Side-chain changes in a minibinder against a DUF1499 protein

The target is a DUF1499 domain-containing protein from Thermoactinomycetaceae: MSFLRRMFSGVTETGERDPDPELRTRYYRAPVKEVGETLEQLPARLSSFRMVHHDRERHEIMLEYRNPLGGKHDVVVTLFAVSPVRVAVDIHAATRGKMIDLGWNKKCIQAIYQHLDDIHPRVSGA

The starting design is a helical binder of 87 residues: MNWEQVMKAVIKIVEEMTQEEMEEQAEALYEQNGSIEKMERMLEKFRKYLEALRNDPNASVEEKIMMGVGVKLQEEALEIEKAKRAQ

Predicted complex (target, then binder):
């Protein structure tokens, strides 16, 4: 039951080997620049997100997420160019403050990945 | 998993918390809300959200358990913080 660890740490992040398939690193057939631009569009599509900063040299997009009960989460999306036309996307979401996470970090990650899936073809990591 | 099984899991998770962990969450909830009255209003919001999850066919078991834990934690936190002020 790995979600208990995420609840009490207040941190949820994706990874290649996460036992939860919804928290595994996703890959897309697109240039890294285009995926970054897609993420810049996220707050216009989903008002629960706000853009904090896009570091184009490091391919990091920093967002703030407001959950339905008003709590805030700090989010970093990291893009890794596997090739000129393939990008790996990892997401780190952390509850702001000392409160435990009630599943909002995972919902936040799922929403970001859904936004990417809607726009870019998802591919395997191999 | 039916609702009875969800709530059984919720109770087990809450029972596994130490008193120190529960008191830490209670203090954080009080600081976030600012008053017992605001904690009570927040608990009502959580209860309404939990009821919505119960009735949502698309809500996962994990979501239901996590929000159930949230409601139970707030109930216990409220009792802790009320007791501190009943001196």
């Amino acid at each position: 039951m790995s979600f208990l660890r995420r609840m009490f740490s207040g941190v949820t992040e994706t990874g290649e080997r996460d036992p939860d398939p919804e928290l595994r690193t996703r890959y897309y057939r697109a240039p890294v620049k285009e995926v970054g631009e897609t993420l810049e569009q996220l707050p216009a599509r989903l008002s629960s997100f706000r853009m904090v900063h896009h570091d184009r040299e490091r391919h990091e997009i920093m967002l703030e997420y407001r959950n339905p009960l008003g709590g805030k989460h700090d989010v970093v999306v990291t893009l890794f160019a596997v090739s000129p036309v393939r990008v790996a996307v990892d997401i780190h979401a952390a509850t702001r403050g000392k409160m435990i996470d009630l599943g909002w970090n995972k919902k936040c990650i799922q929403a970001i990945y859904q936004h990417l899936d809607d726009i870019h073809p998802r591919v395997s990591g191999a | 998993m039916n609702w009875e099984q969800v709530m059984k899991a919720v109770i087990k998770i809450v029972e596994e918390m130490t008193q120190e962990e529960m008191e830490e969450q209670a203090e954080a909830l009080y600081e976030q809300n600012g008053s017992i009255e605001k904690m009570e209003r927040m608990l009502e919001k959580f209860r309404k959200y939990l009821e919505a999850l119960r009735n949502d066919p698309n809500a996962s078991v994990e979501e239901k358990i996590m929000m159930g834990v949230g409601v139970k934690l707030q109930e216990e936190a409220l009792e802790i913080e009320k007791a501190k002020r009943a001196q």

The site combines helical target residues (F3, L4, R6, M7, F8, W104, K106, K107) with loop residues (D20, P68, L69, and K98 through G103). All structures and binding outcomes here are computed predictions rather than measurements. Each variant is built on and compared with the current lead, initially the starting design. Residues belong to the binder unless marked as the target's.

Problem: Would you expect I13S+E62L to loosen this binder's hold on the target?

Solution: Yes, the predicted hold is far looser, with no reliable bound arrangement. I13 in helix 1 rests on target L4, while E62 in helix 4 touches target F3 and forms salt bridges with target R6 and K106. Serine offers little nonpolar surface and leucine has no charge, so either loss could matter.

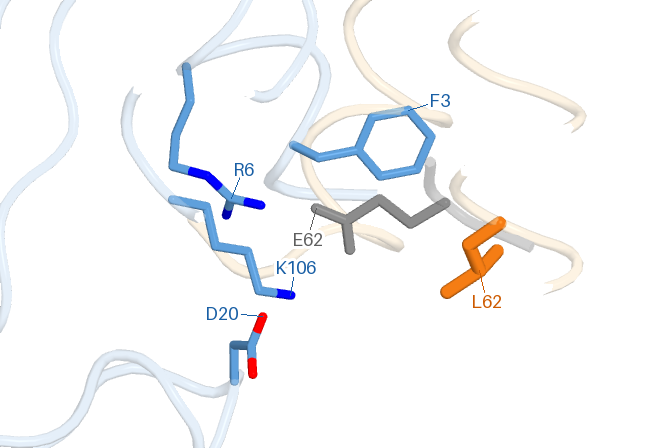
E62L overlaid on the lead's pose near target F3, R6, D20 and K106, with the old side chain gray, the new orange and target residues blue. The close-ups each come from a single predicted structure, whose polar contacts are dashed; the text goes by what most predictions agree on, which may be fewer bonds.

Problem: Does F46Y+G70N help or hurt predicted binding?

Solution: It hurts badly, leaving the placement uncertain. F46 in helix 3 lies against target L69 and L102, and G70 in helix 4 grazes L102. Both changes bring polar groups toward leucines, and asparagine also needs room that glycine does not.

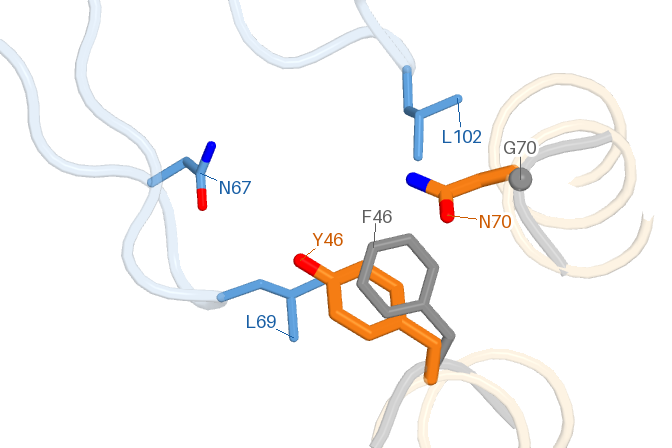
F46Y+G70N overlaid on the lead's pose near target N67, L69 and L102.

Problem: State whether M66I+G70W is favourable or unfavourable for predicted binding.

Solution: Strongly unfavourable, with no dependable docking. M66 in helix 4 reaches target F3, M7, L102 and G103. Branched isoleucine may fit less easily than flexible methionine, or tryptophan may crowd target L102.

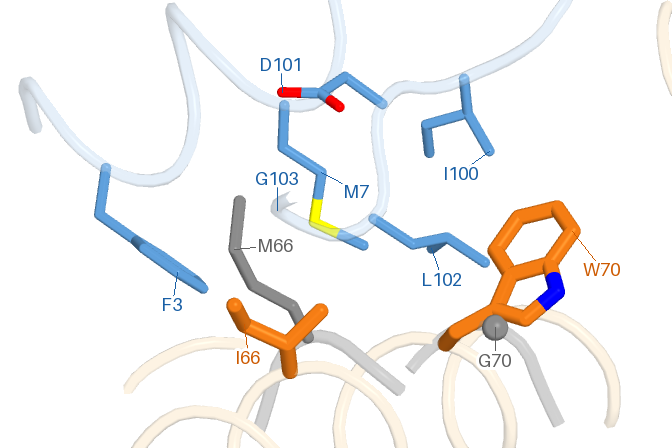
M66I+G70W near target F3, M7, L102 and G103.

Problem: What verdict would you give Q25L for binding the target?

Solution: Unfavourable; predicted binding falls sharply and the pose becomes uncertain. Q25 in helix 2 hydrogen-bonds to the backbone of target K98 and I100 and leans on I100. Leucine's side chain cannot form those bonds, suggesting that this loop needs a polar partner.

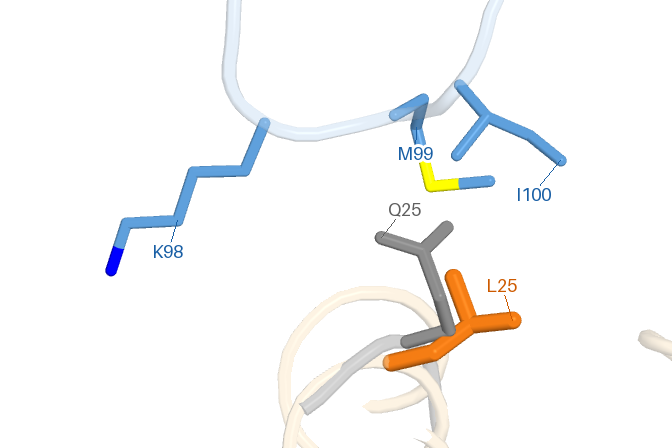
Q25L overlaid on the lead's pose near target K98, M99 and I100.

Problem: Would you expect Q32N+V69N to loosen the binder's hold?

Solution: Yes, greatly in the model, which finds no convincing complex. Q32 in helix 2 only brushes target M99, whereas V69 in helix 4 sits against target M7. An amide beside that methionine is a plausible cause, though neither change is tested alone.

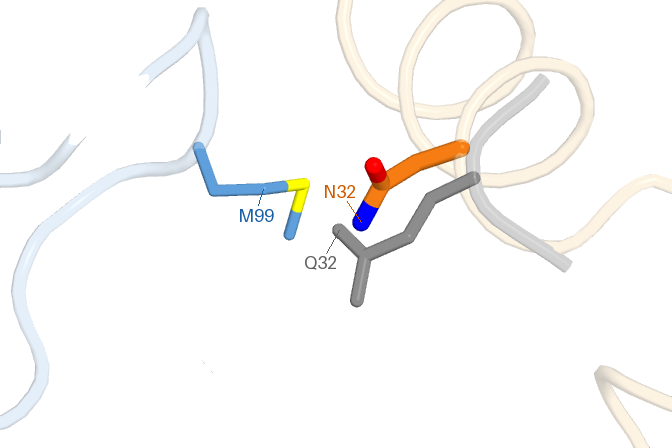
Q32N overlaid on the lead's pose near target M99.

Problem: Does I13W+Q25D help or hurt predicted binding?

Solution: It hurts severely, and no pose is trustworthy. Tryptophan may be too bulky beside target L4. Aspartate is shorter than glutamine and cannot donate hydrogen bonds, so it may fail to engage the backbone of target K98 and I100.

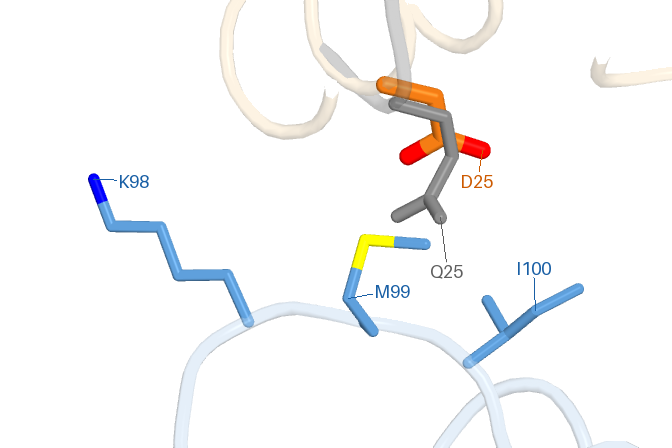
Q25D overlaid on the lead's pose near target K98, M99 and I100.

Problem: State whether F46Y+M66F is favourable or unfavourable for binding.

Solution: Neither; it looks neutral in the prediction. Y46 still meets target L69 and L102, and F66 keeps methionine's partners. Tyrosine is tolerated here, which makes G70N the likelier culprit in the earlier pairing.

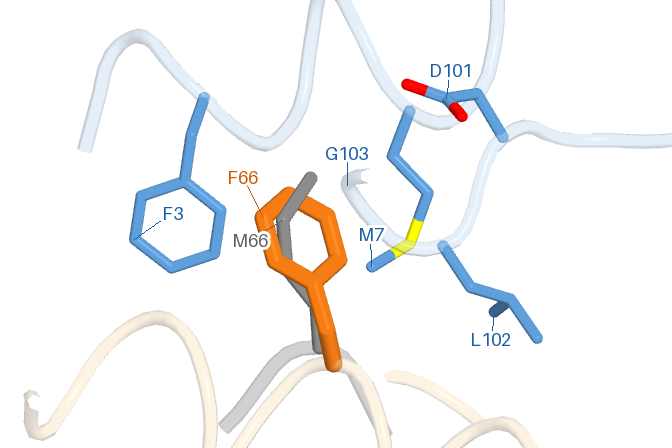
M66F near target F3, M7, L102 and G103.

Problem: What verdict would you give A52D+M66A?

Solution: Favourable; predicted binding goes up, and this becomes the current lead. Position 52 in helix 3 has no lasting target contact before or after. A66 keeps target F3 and L102 but gives up M7 and G103, while neighbouring M67 gains target L69. A smaller side chain may let helix 4 settle better, though D52 could contribute indirectly.

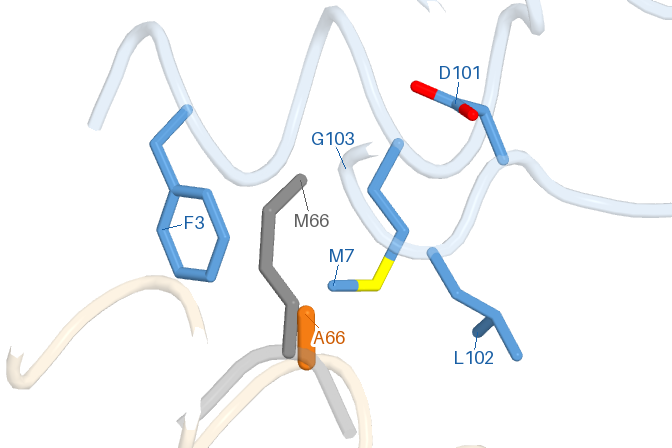
M66A near target F3, M7, L102 and G103.

Problem: Would you expect E24I to loosen the binder's hold?

Solution: No, the modelled hold is about the same. E24 in helix 2 has no consistent partner in this lead. Isoleucine lies against target K98, but the added contact brings no clear benefit.

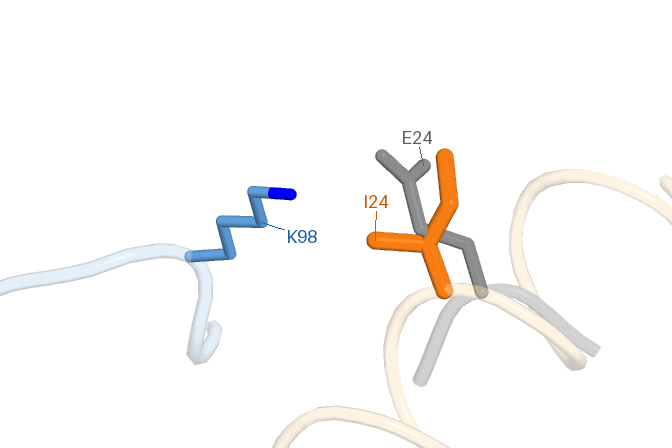
E24I beside target K98.

Problem: Does A66D help or hurt predicted binding?

Solution: It hurts greatly, and the binder has no clear placement. Alanine sits against target F3 and L102. Aspartate's short side chain probably holds its charge among these nonpolar groups, where shedding water is costly.

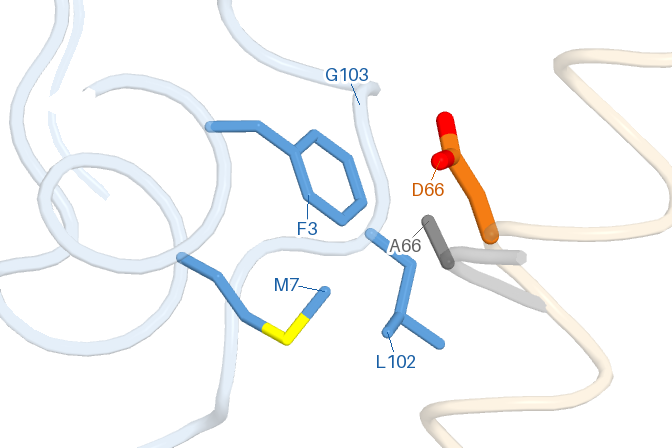
A66D near target F3, M7, L102 and G103.

Problem: State whether Q25K+L29I is favourable or unfavourable for predicted binding.

Solution: Favourable, and both changes enter the current lead. In the preceding lead, Q25 bonds only to the backbone of target K98. Lysine keeps that bond and adds contact with target I100, plausibly through its long hydrocarbon stem. Along helix 2, I29 touches target M99 as leucine did, while elsewhere M67 loses target W104. The gain belongs to the pair.

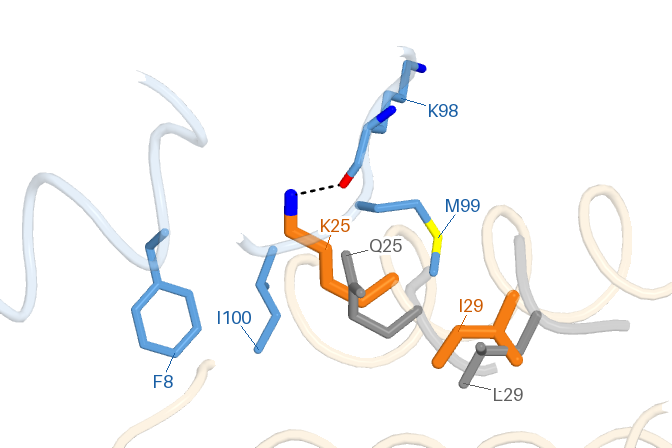
Q25K+L29I near target F8, K98, M99 and I100.

Problem: What verdict would you give E24Y+L73M?

Solution: Neutral; predicted binding is flat. In this lead E24 forms a salt bridge with target K98, which tyrosine gives up while still touching that lysine. M73 in helix 4 takes over leucine's contact with target I100, and K25 loses its own. These exchanges appear minor or offsetting.

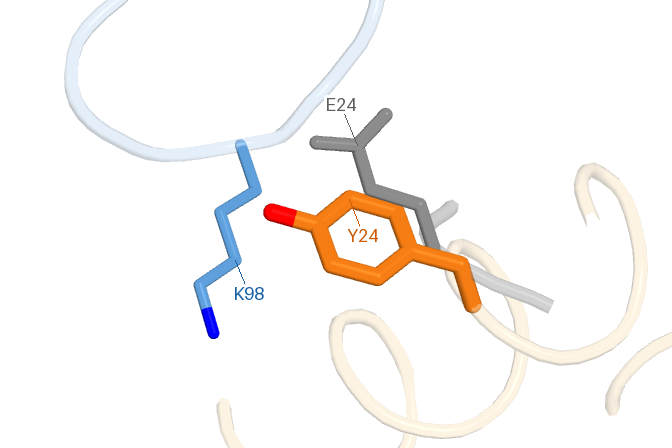
E24Y beside target K98.

Problem: Would you expect E20D+A66K to loosen the binder's hold?

Solution: No, the predicted hold is essentially unchanged. Position 20 in helix 2 makes no regular target contact either way. K66 spans target F3, M7, L102 and G103, and unlike aspartate may be long enough to carry its charge toward water. Q32 gains target M99, while E62 loses both salt bridges but also its unfavourable closeness to target D20.

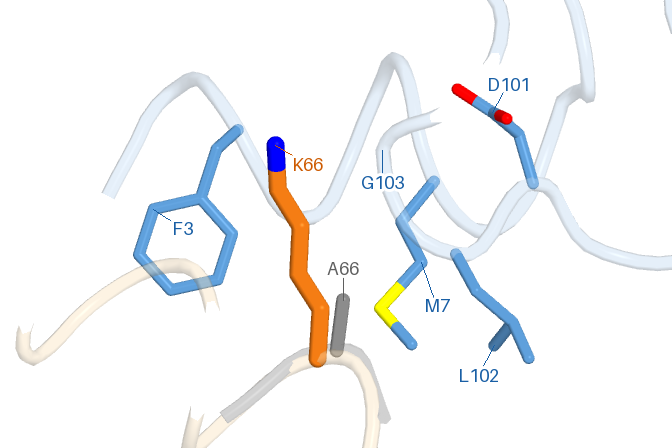
A66K near target F3, M7, L102 and G103.

Problem: Does I29L+A66M help or hurt predicted binding?

Solution: It hurts. L29 still touches target M99, and M66 regains target M7 and G103, but K25 loses its packing on target I100 and E63 its packing on target K107. Bulk at 66 may shift the binder, although I29L could equally be responsible.

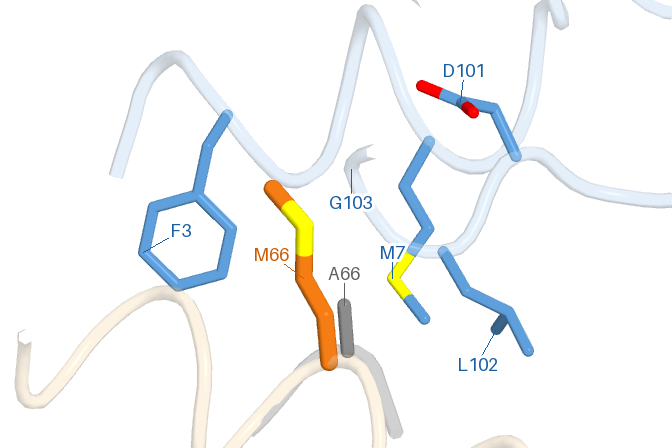
A66M near target F3, M7, L102 and G103.

Problem: State whether K25L+Y49A is favourable or unfavourable for predicted binding.

Solution: Very unfavourable, with no credible bound pose. Leucine again cannot bond to the backbone of target K98. Alanine removes the helix 3 ring that covers target L69 and W104, but since leucine at 25 was damaging alone, the ring's importance remains uncertain.

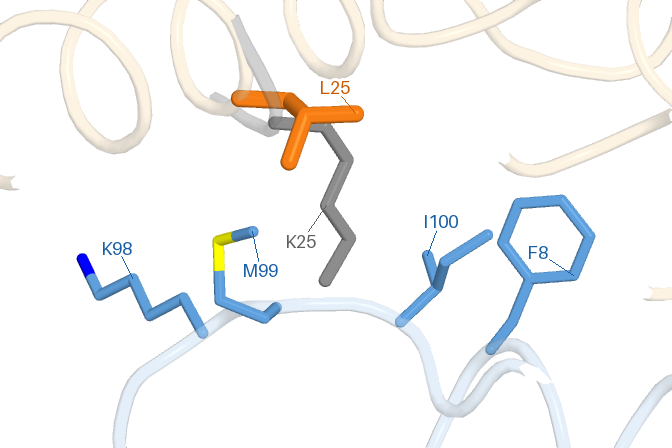
K25L overlaid on the lead's pose near target K98, M99 and I100.

Problem: What verdict would you give E62W+G70R?

Solution: Unfavourable; predicted binding goes down. W62 keeps target F3 but forfeits the salt bridges to target R6 and K106. R70 presses on target I100 and L102, which glycine hardly reaches. Meanwhile F46, E63 and I65 lose packing on target L102, K107 and F3 respectively, suggesting that the added bulk disturbs the fit.

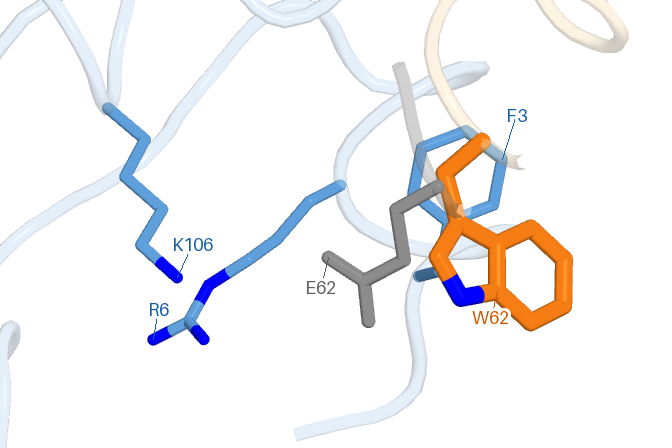
E62W near target F3, R6 and K106.

Problem: Would you expect F46M to loosen the binder's hold?

Solution: No, it tightens the predicted hold and joins the current lead. Methionine only skims target L69 and L102, where phenylalanine sat firmly. However, M42 now meets target L69 and M67 recovers target W104. A slimmer, flexible side chain may let these neighbours close in.

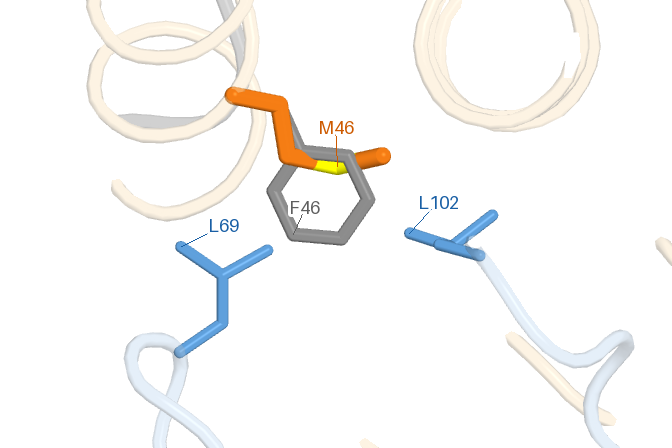
F46M near target L69 and L102.

Problem: Does E62N+G68K help or hurt predicted binding?

Solution: It hurts. N62 still touches target F3 and escapes the like charge of target D20, but loses the salt bridges to target R6 and K106. Position 68 in helix 4 has no persistent target contact either way. Lost charge pairing is the visible explanation, though G68K could act indirectly.

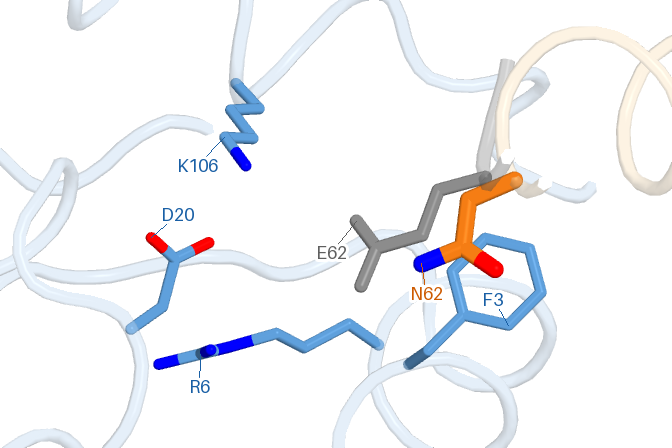
E62N near target F3, R6, D20 and K106.

The best design overall carries Q25K+L29I+F46M+A52D+M66A. It has a confidently modelled interface and is predicted to bind far better than the start: MNWEQVMKAVIKIVEEMTQEEMEEKAEAIYEQNGSIEKMERMLEKMRKYLEDLRNDPNASVEEKIAMGVGVKLQEEALEIEKAKRAQ

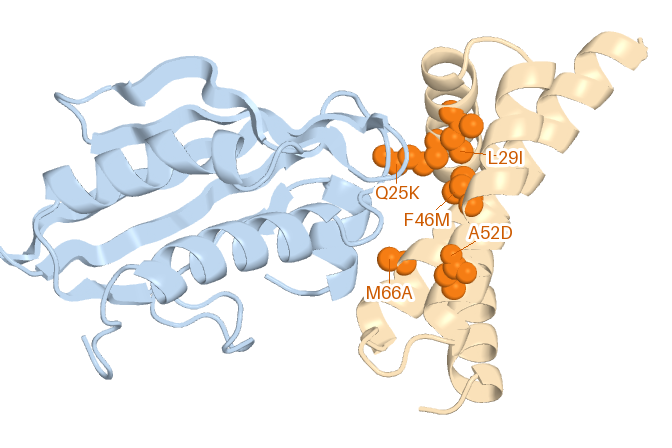
The final complex, with the target pale blue, the binder pale orange and side chains that differ from the start as orange spheres.

The predictions favour a largely nonpolar binding face with a few polar anchors. Helix 4 supplies much of it: I65, A66 and V69 cover target F3, M7 and L102, M67 reaches target L69, L102 and W104, and L73 meets target I100. Elsewhere, I13 and M17 cover target L4 and F8, I29 meets target M99, and M42 and Y49 lie against target L69 and W104 respectively.

Position 25 appears to need a long hydrogen-bond donor, lysine or glutamine, for the backbone of target K98. Glutamates at 62 and 63 complement target R6, K106 and K107, although one variant loses the bridges from 62 without a net predicted cost.

More contact is not always favoured. Methionine outperforms phenylalanine at 46, and alanine at 66 features in the best design, although larger residues can fit there. The clearest changes to avoid are leucine at 25 and aspartate at 66. On weaker evidence from paired changes, the predictions also favour keeping I13, E62, V69 and the small G70.